An aspartate on a loop of the target, a DUF551 domain-containing protein, stands out at this site: side chains from both CDR1 and CDR2 of the starting nanobody meet it.

Target sequence: MSKYDWSKVSEEANYVATDKDMVQVEFTEKPIICLNSGMWIDGTINGYHDYTHNDKLSDFKGDWKDSLEERPK

Starting nanobody: QWQLVESGGGLVQAGGSLRLSCTASGRIFSILRMGWYRQTAGNEREWVAFILYDGSTNYADSVKGRFTISRDNAKNTVYLQMNSLKPEDTAVYYCARLRRSGRGYYRADYWGQGTPVTVSS

Predicted starting complex, target first:
């Protein structure tokens, strides 16, 4: 069973994850965990493109550190 | 046609307290991550506090221990309880919606009108 409803995720997003505060975040490239901030972030400080839509409360239940999913084929 | 409306500002004596409110209305989907800022004449807006959806909070050093940010999600409202007020707390206080940058910190991307607070000595 998918962790997210991908029909509601932006078409450009290849990954979705949930931050510690339960906000859903979409990414074009694979994010990494930042334990200090409780967030999934891109792997480069100067990279952009890592982000982005984060206006949505996540439906994911469980440990936020296990929330990453790649878009199904 | 999103609105953030601050209220609760006014004139108060040093040592006193005020409670500011910020209510989201109109087409604002929901308040997820919110903050308070303040601005004195001739200066840039200064961050005061933020609150995350899970209730986690953070404060500027200048207000830590005196100010408390809180939220009531059922009312789409965020509060700032300001205690032990000082003349240097005099400012226009703004509520803001926060968005996460791709670098993992928060930035205000939508602002209320502001509510003025004057603390007299």
């Amino acid at each position: 069973m998918s962790k997210y409803d991908w029909s509601k995720v932006s078409e450009e997003a290849n990954y979705v994850a949930t931050d510690k505060d339960m906000v859903q975040v979409e990414f074009t490239e694979k994010p990494i965990i930042c334990l200090n901030s409780g967030m999934w972030i891109d792997g480069t400080i100067n990279g952009y493109h890592d982000y982005t839509h984060n206006d949505k409360l996540s439906d994911f239940k469980g440990d936020w550190k296990d929330s990453l999913e790649e878009r199904p084929k | 046609q999103w609105q953030l409306v601050e209220s609760g500002g006014g004139l108060v004596q040093a040592g006193g307290s005020l409670r500011l409110s910020c209510t989201a209305s109109g087409r604002i989907f929901s308040i997820l991550r919110m903050g308070w800022y303040r601005q004195t004449a001739g200066n840039e807006r200064e961050w005061v506090a933020f609150i995350l959806y899970d209730g986690s909070t953070n404060y500027a050093d200048s207000v830590k221990g005196r100010f408390t940010i809180s939220r009531d999600n059922a009312k789409n409202t965020v509060y700032l309880q300001m205690n032990s007020l000082k003349p240097e707390d005099t400012a226009v206080y703004y509520c803001a919606r926060l968005r996460r940058s791709g670098r993992g910190y928060y930035r205000a991307d939508y602002w209320g009108q502001g509510t003025p607070v004057t603390v007299s000595s």

That residue is Asp21, and the target surface also offers Asp19, Asp55 and the hydrophobic Val23, Met39 and Leu57. All mutations are in the nanobody, numbered sequentially rather than by an antibody scheme. Every structure and outcome here is computed, and none has been measured.

## Mutant 1: Ser30 and Ser101

Isoleucine goes in place of Ser30 and asparagine in place of Ser101, neither serine having a steady target contact. Under this variant, predicted interaction is strongly favoured, and it becomes the running best. Asn101, Arg99 and Arg107 now pack on target Tyr51, while Ile30 finds no lasting partner. Better CDR3 packing may contribute, though neither mutation is isolated.

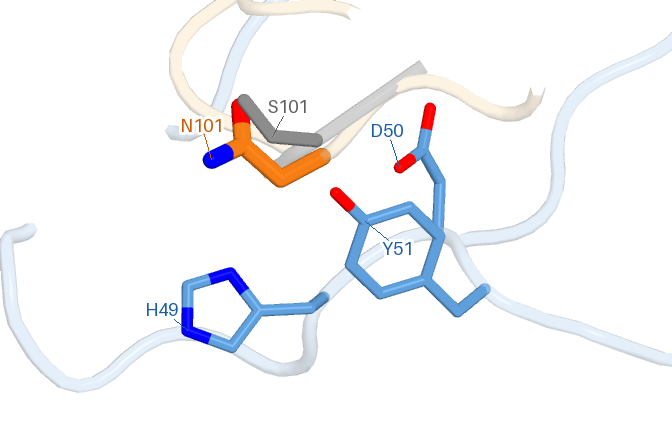
Asparagine in place of Ser101 near target Tyr51, with the old side chain gray, the new one orange and target residues blue. Throughout, dashed lines are the polar contacts of just the one model drawn; a bond that most other predictions lack is treated as absent in the text.

## Mutant 2: Leu32, Leu52 and Arg99

Histidines go in place of Leu32 and Leu52, and valine in place of Arg99. On the target, Leu32 touches Asp55 and Lys56, Leu52 touches Asp21, and Arg99 salt-bridges Asp55. On the matter of these mutations, predicted binding suffers badly. No reliable pose emerges, perhaps because packing and a charge pair are disturbed together.

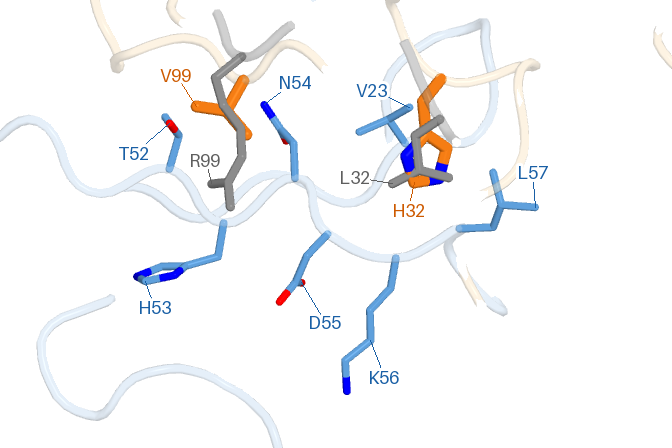
Histidine in place of Leu32 and valine in place of Arg99, near target Asp55 and Lys56.

## Mutant 3: Arg33, Arg100 and Tyr105

This has tyrosine in place of Arg33, phenylalanine in place of Arg100 and leucine in place of Tyr105. Both arginines salt-bridge target Asp19, Arg33 also pairs with Asp21, and Tyr105 grazes target Tyr51. The mutant is predicted to bind far more loosely. It cannot be placed confidently, plausibly because neutral rings cannot offset the aspartates' charge.

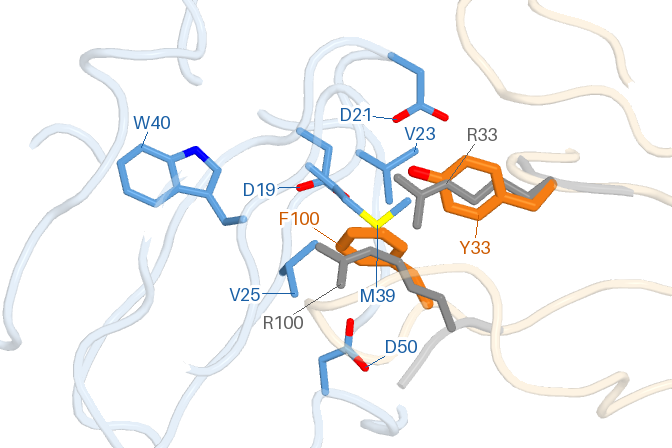
Phenylalanine in place of Arg100 and tyrosine in place of Arg33, overlaid on the earlier pose near target Asp19 and Asp21.

## Mutant 4: Phe29 and Ile31

Glutamate goes in place of Phe29 and leucine in place of Ile31, CDR1 residues without steady target contacts. Predicted interaction is favoured, and both mutations join the running best. Neither new residue engages the target, and the packing on target Tyr51 disappears, so contacts do not explain the gain.

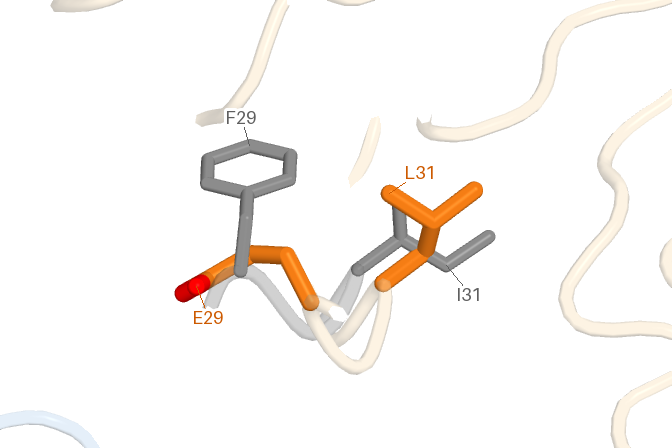
Glutamate in place of Phe29 and leucine in place of Ile31, with no target residue close enough to draw.

## Mutant 5: Arg99 and Arg103

Lysines go in place of Arg99, which now touches target Asp55 and hydrogen-bonds the Thr52 and His53 backbone, and Arg103, which skims target Ile41, Asp42 and Asn46. Modelled binding is essentially unaffected, so the running best stays. Lys99 keeps only the Asp55 contact, while Lys103 bonds to the target's Thr44 backbone. Keeping both positive charges may soften the change.

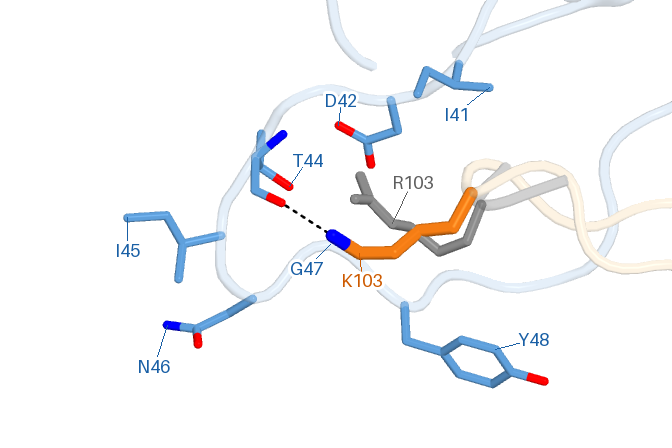
Lysine in place of Arg103, near target Asp42 and Thr44.

## Mutant 6: Arg33 and Tyr53

Glutamate goes in place of Arg33, the partner of target Asp19 and Asp21, and methionine in place of Tyr53, which touches target Asp21, Met22 and Leu57. This binder is predicted to hold the target far more loosely. No dependable pose results, and a carboxylate facing two aspartates is a likely contributor.

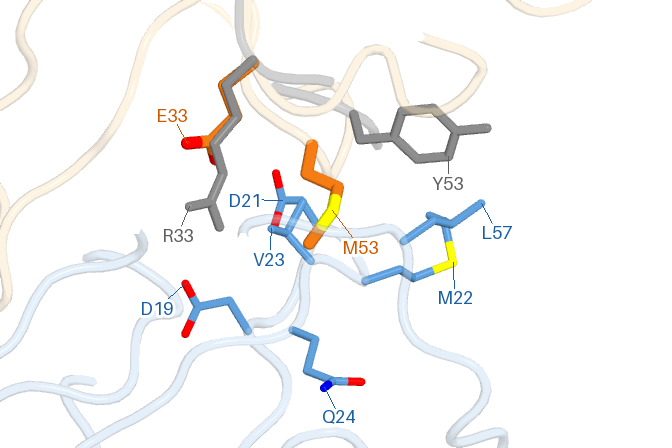
Methionine in place of Tyr53 and glutamate in place of Arg33, overlaid on the earlier pose near target Asp19, Asp21 and Met22.

## Mutant 7: Gly102 and Arg103

Here glutamate goes in place of Gly102, which bonds backbone to backbone with target Asp42, and tyrosine in place of the lightly engaged Arg103. Under this variant, predicted interaction is strongly disfavoured. The backbone bond survives and both residues gain contacts, including target Tyr48. However, Glu102 sits close to Asp42, and repulsion may outweigh the extra packing.

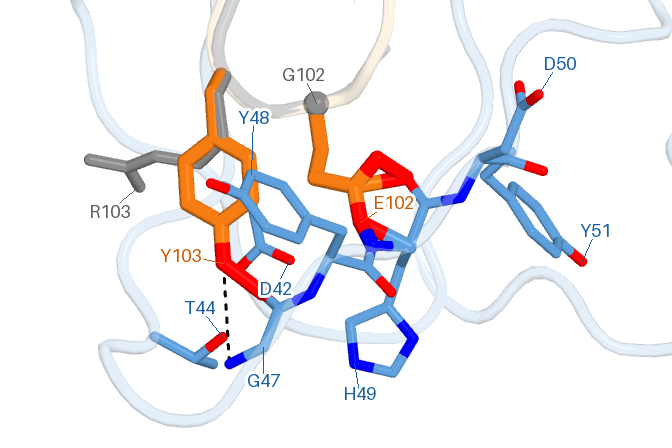
Glutamate in place of Gly102 and tyrosine in place of Arg103, near target Asp42 and Tyr48.

## Mutant 8: Arg33 and Asp54

Phenylalanine goes in place of Arg33 and glycine in place of Asp54, both of which contact target Asp21. Predicted binding suffers heavily. The complex has no convincing pose, which again suggests a need for Arg33's salt bridges, although glycine could also loosen CDR2.

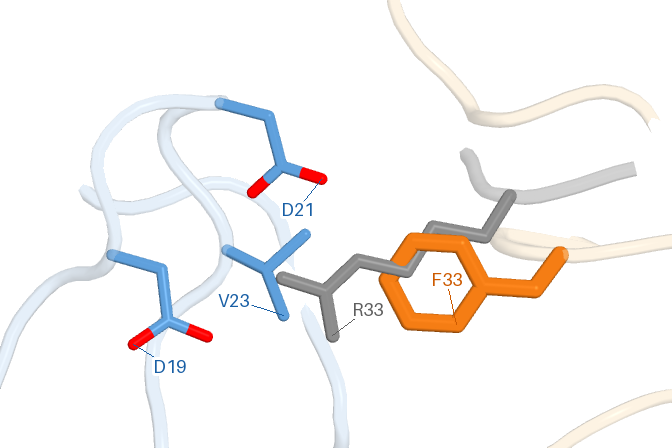
Phenylalanine in place of Arg33, near target Asp19, Asp21 and Val23.

## Mutant 9: Asp54, Arg99 and Arg100

This puts arginine in place of Asp54, glutamate in place of Arg99 and tyrosine in place of Arg100, whose target partners include Asp21, Asp55 and Asp19 respectively. Expected binding is far looser. The pose is uncertain, possibly because a much less positive CDR3 suits this acidic surface poorly.

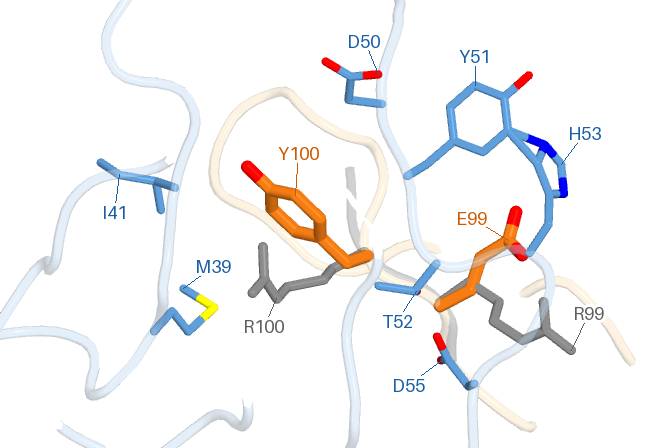
Tyrosine in place of Arg100 and glutamate in place of Arg99, overlaid on the earlier pose near target Met39 and Asp55.

## Mutant 10: Leu32 and Arg100

Isoleucine goes in place of Leu32, which lies against target Asp55 through Leu57, and serine in place of Arg100, which reaches target Asp19, Val25, Met39 and Trp40. Predicted interaction is disfavoured. Ile32 keeps its partners, but Ser100 only brushes Met39, the pose shifts, and Tyr53 loses target Asp21. Serine is probably too short to fill the space.

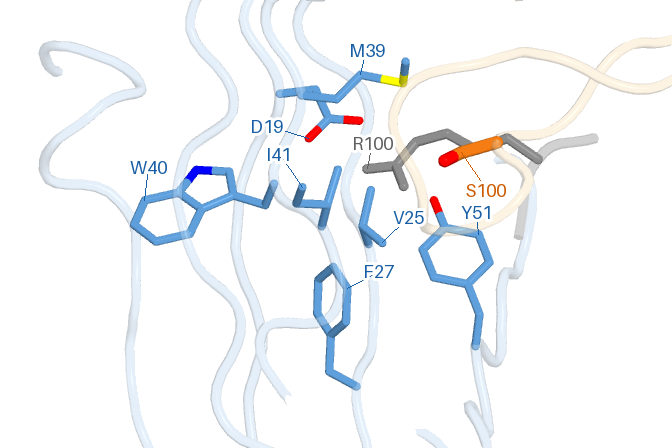
Serine in place of Arg100, near target Asp19, Met39 and Trp40.

## Mutant 11: Leu32 and Arg103

Methionine goes in place of Leu32, beside target Asp55 through Leu57, and threonine in place of Arg103, which grazes target Ile41. On the matter of this pair, computed binding suffers greatly. Met32 keeps its neighbours and adds target Val23, while Thr103 still grazes Ile41. The contacts leave this drop unexplained.

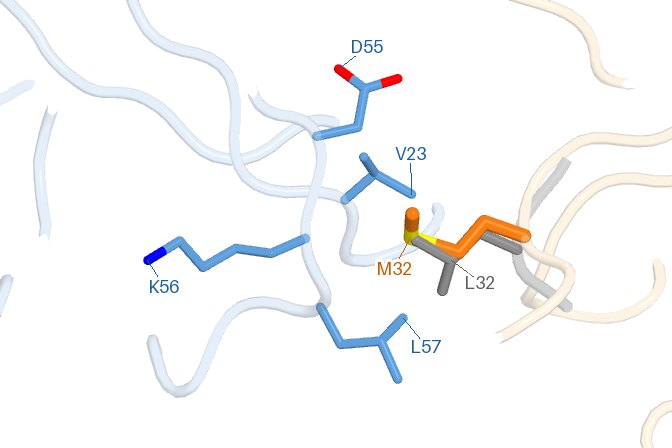
Methionine in place of Leu32, near target Val23 and Leu57.

## Mutant 12: Thr57, Asn58 and Tyr106

This has serine in place of Thr57, aspartate in place of Asn58 and leucine in place of Tyr106. Only Tyr106 has a steady target partner, Met39. The mutant is predicted to bind more tightly, and all three mutations enter the running best. None of the new residues holds a contact, but binder Leu52 now packs on Met39, so the benefit may be indirect.

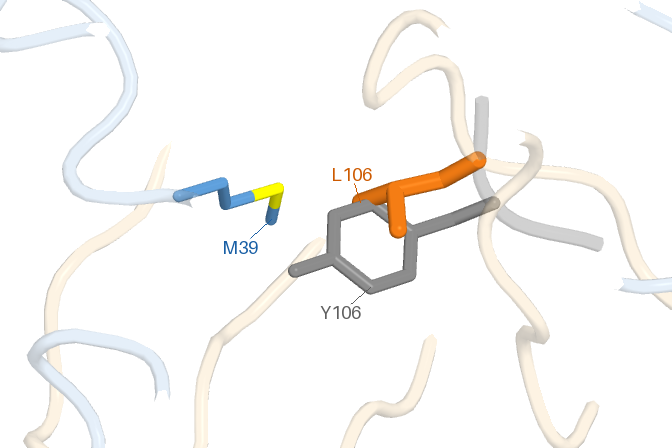
Leucine in place of Tyr106, near target Met39.

## Mutant 13: Arg33 and Arg99

Methionine goes in place of Arg33, which bridges target Asp19 and Asp21, and tyrosine in place of Arg99, which pairs with target Asp55. Under this variant, modelled interaction is strongly disfavoured. No trustworthy pose remains, probably because neutral side chains cannot replace those salt bridges.

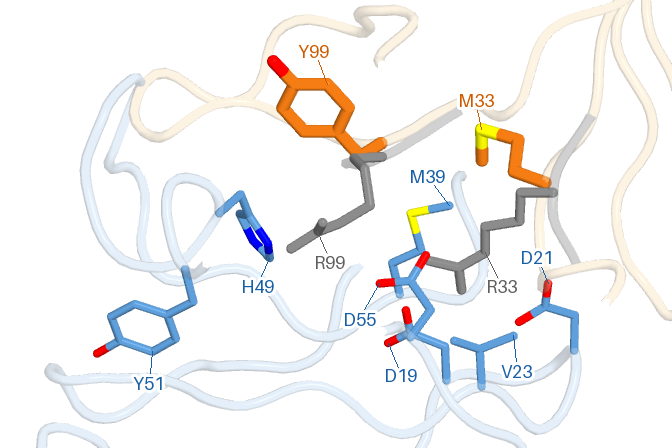
Tyrosine in place of Arg99 and methionine in place of Arg33, overlaid on the earlier pose near target Asp19, Asp21 and Asp55.

## Mutant 14: Leu32 and Asn101

Asparagine goes in place of Leu32, which touches target Val23 and Asp55 through Leu57, and aspartate in place of Asn101, now against target His49. Predicted binding suffers severely. Asn32 bonds to the Asp55 backbone, Asp101 meets target Tyr51 and binder Arg97 pairs with Asp55, but Leu52 leaves target Met39. Lost hydrophobic packing and added negative charge could both matter.

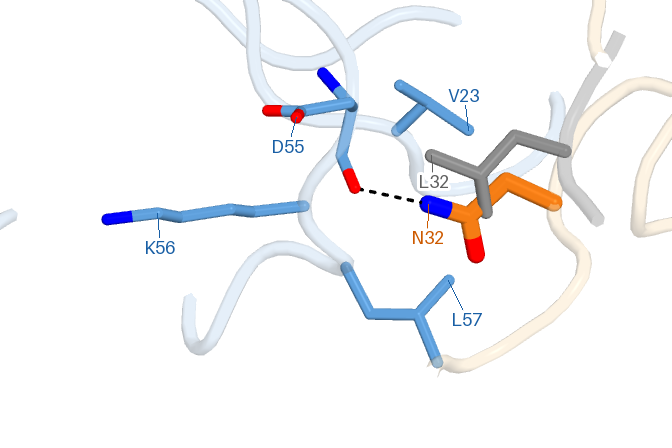
Asparagine in place of Leu32, near target Val23, Asp55 and Leu57.

## Mutant 15: Tyr53 and Arg103

Phenylalanines go in place of Tyr53, which contacts target Asp21, Met22 and Leu57, and Arg103, which brushes target Ile41 and Ile45. This binder is expected to hold more loosely. Phe53 keeps the tyrosine's contacts and Phe103 stays peripheral, so the contacts offer no clear cause. The lost hydroxyl or positive charge may count.

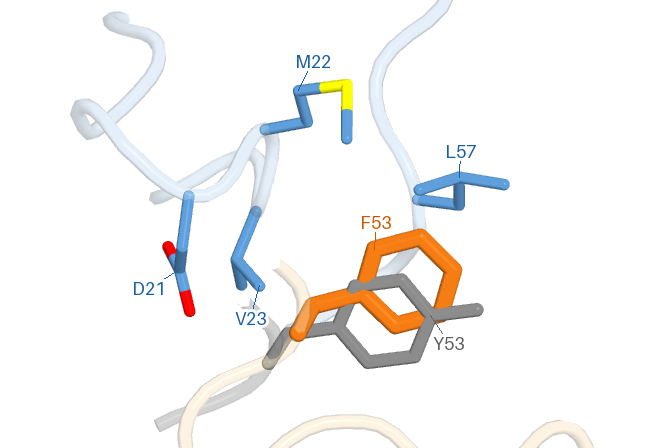
Phenylalanine in place of Tyr53, near target Asp21, Met22 and Leu57.

## Mutant 16: Leu52, Leu98 and Gly104

This puts phenylalanine in place of Leu52, isoleucine in place of Leu98 and aspartate in place of Gly104. On the target, Leu52 touches Asp21 and Met39, Leu98 nothing steadily, and Gly104 skims Met39 and Ile41. Predicted interaction is disfavoured. Phe52 keeps both partners and Tyr105 gains target Ile41, but Gly102 loses its bond to target Asp42. Replacing a flexible glycine may reshape CDR3.

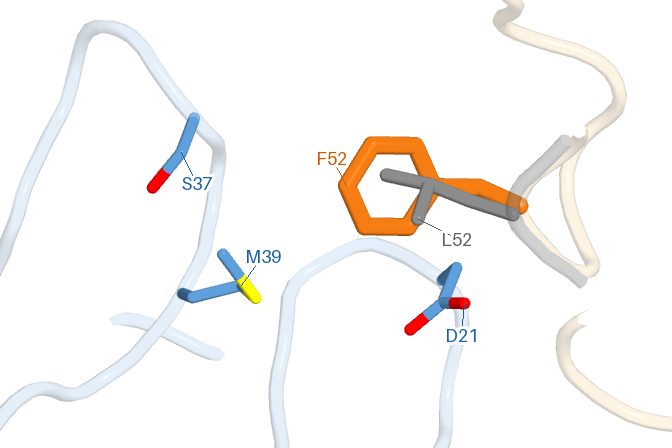
Phenylalanine in place of Leu52, near target Asp21 and Met39.

## Mutant 17: Arg100 and Asn101

Tyrosine goes in place of Arg100, salt-bridged to target Asp19, and histidine in place of Asn101, which rests on target His49. Computed binding suffers. Tyr100 hydrogen-bonds Asp19 and keeps the arginine's other partners, but His101 makes only glancing contact and Gly102 loses target Asp42. The rings may displace the loop.

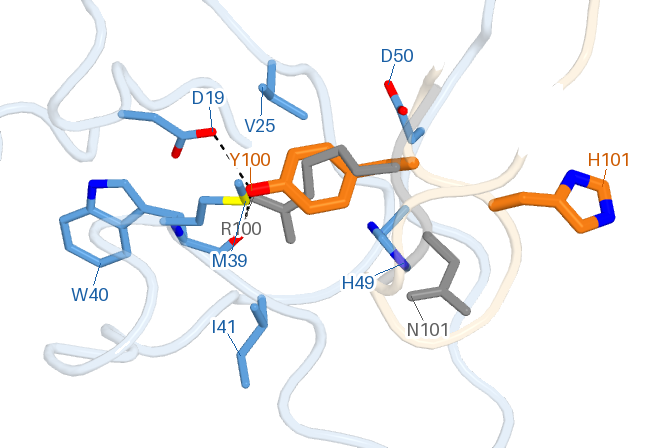
Tyrosine in place of Arg100 and histidine in place of Asn101, near target Asp19 and His49.

## Mutant 18: Ile28 and Arg100

Threonine goes in place of Ile28, which has no steady contact, and glutamine in place of Arg100, the partner of target Asp19. The mutant is predicted to bind much like the running best and is not carried forward. Gln100 lacks the salt bridge but keeps target Met39 and the Trp40 backbone bond, suggesting that reach and flexible hydrogen bonding can suffice here.

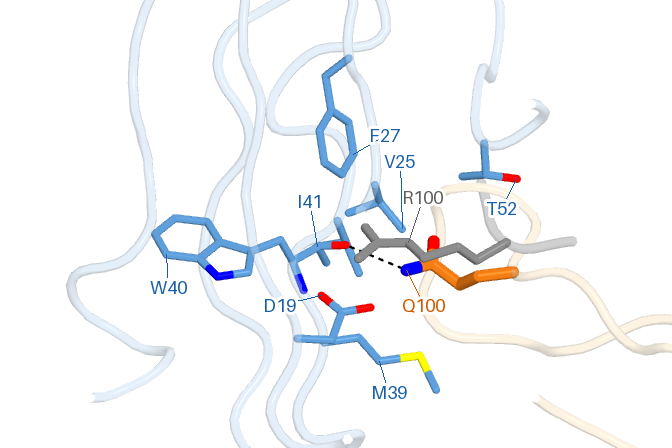
Glutamine in place of Arg100, near target Asp19, Met39 and Trp40.

## Mutant 19: Ile30 and Asn101

Serines return in place of Ile30, which now touches target Leu57, and Asn101, which touches target His49. Under this reversal, predicted interaction is disfavoured. Both contacts vanish, although Arg103 gains target Tyr48. The larger pair seems to supply useful packing, but their shares remain unresolved.

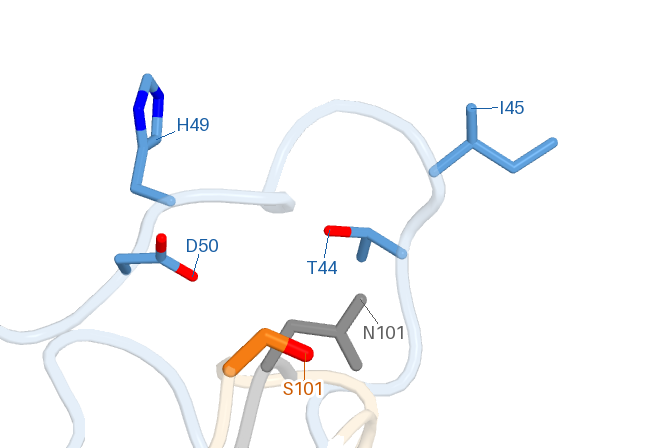
Serine in place of Asn101, near target His49 and Asp50.

## What this target wants

The best design overall is mutant 12, predicted to bind far better than the start. It carries Glu29, Ile30, Leu31, Ser57, Asp58, Asn101 and Leu106.

Final sequence: QWQLVESGGGLVQAGGSLRLSCTASGRIEILLRMGWYRQTAGNEREWVAFILYDGSSDYADSVKGRFTISRDNAKNTVYLQMNSLKPEDTAVYYCARLRRNGRGYLRADYWGQGTPVTVSS

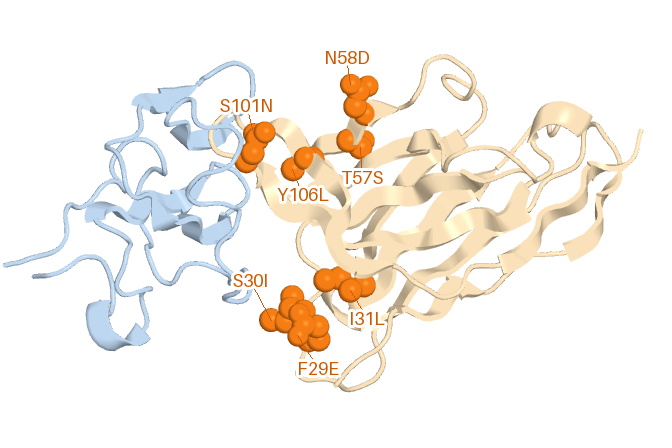
The whole final complex, with the target pale blue, the binder pale orange and side chains that differ from the start as orange spheres.

The predictions favour positive charge facing the target's aspartates. Binder Arg33 pairs with Asp19 and Asp21, and every mutant replacing it loses a reliable pose, though always alongside other mutations. Position 99 suits arginine or lysine near target Asp55. Position 100 suits a long, flexible hydrogen-bond donor, arginine or glutamine, reaching target Met39 and the Trp40 backbone.

Around these, the predictions favour binder Leu32 against target Val23 and Leu57, Leu52 and Tyr53 around target Asp21, and Ile30 with Asn101 against target Leu57 and His49. They also favour keeping the CDR3 glycines, with Gly102 bonded to the target's Asp42 backbone. Mutants with acidic residues at binder positions 33, 99, 101, 102 or 104, polar residues at 32, or serine or an aromatic ring at 100 all fare worse in prediction, so those are the choices to avoid, even where they add contacts.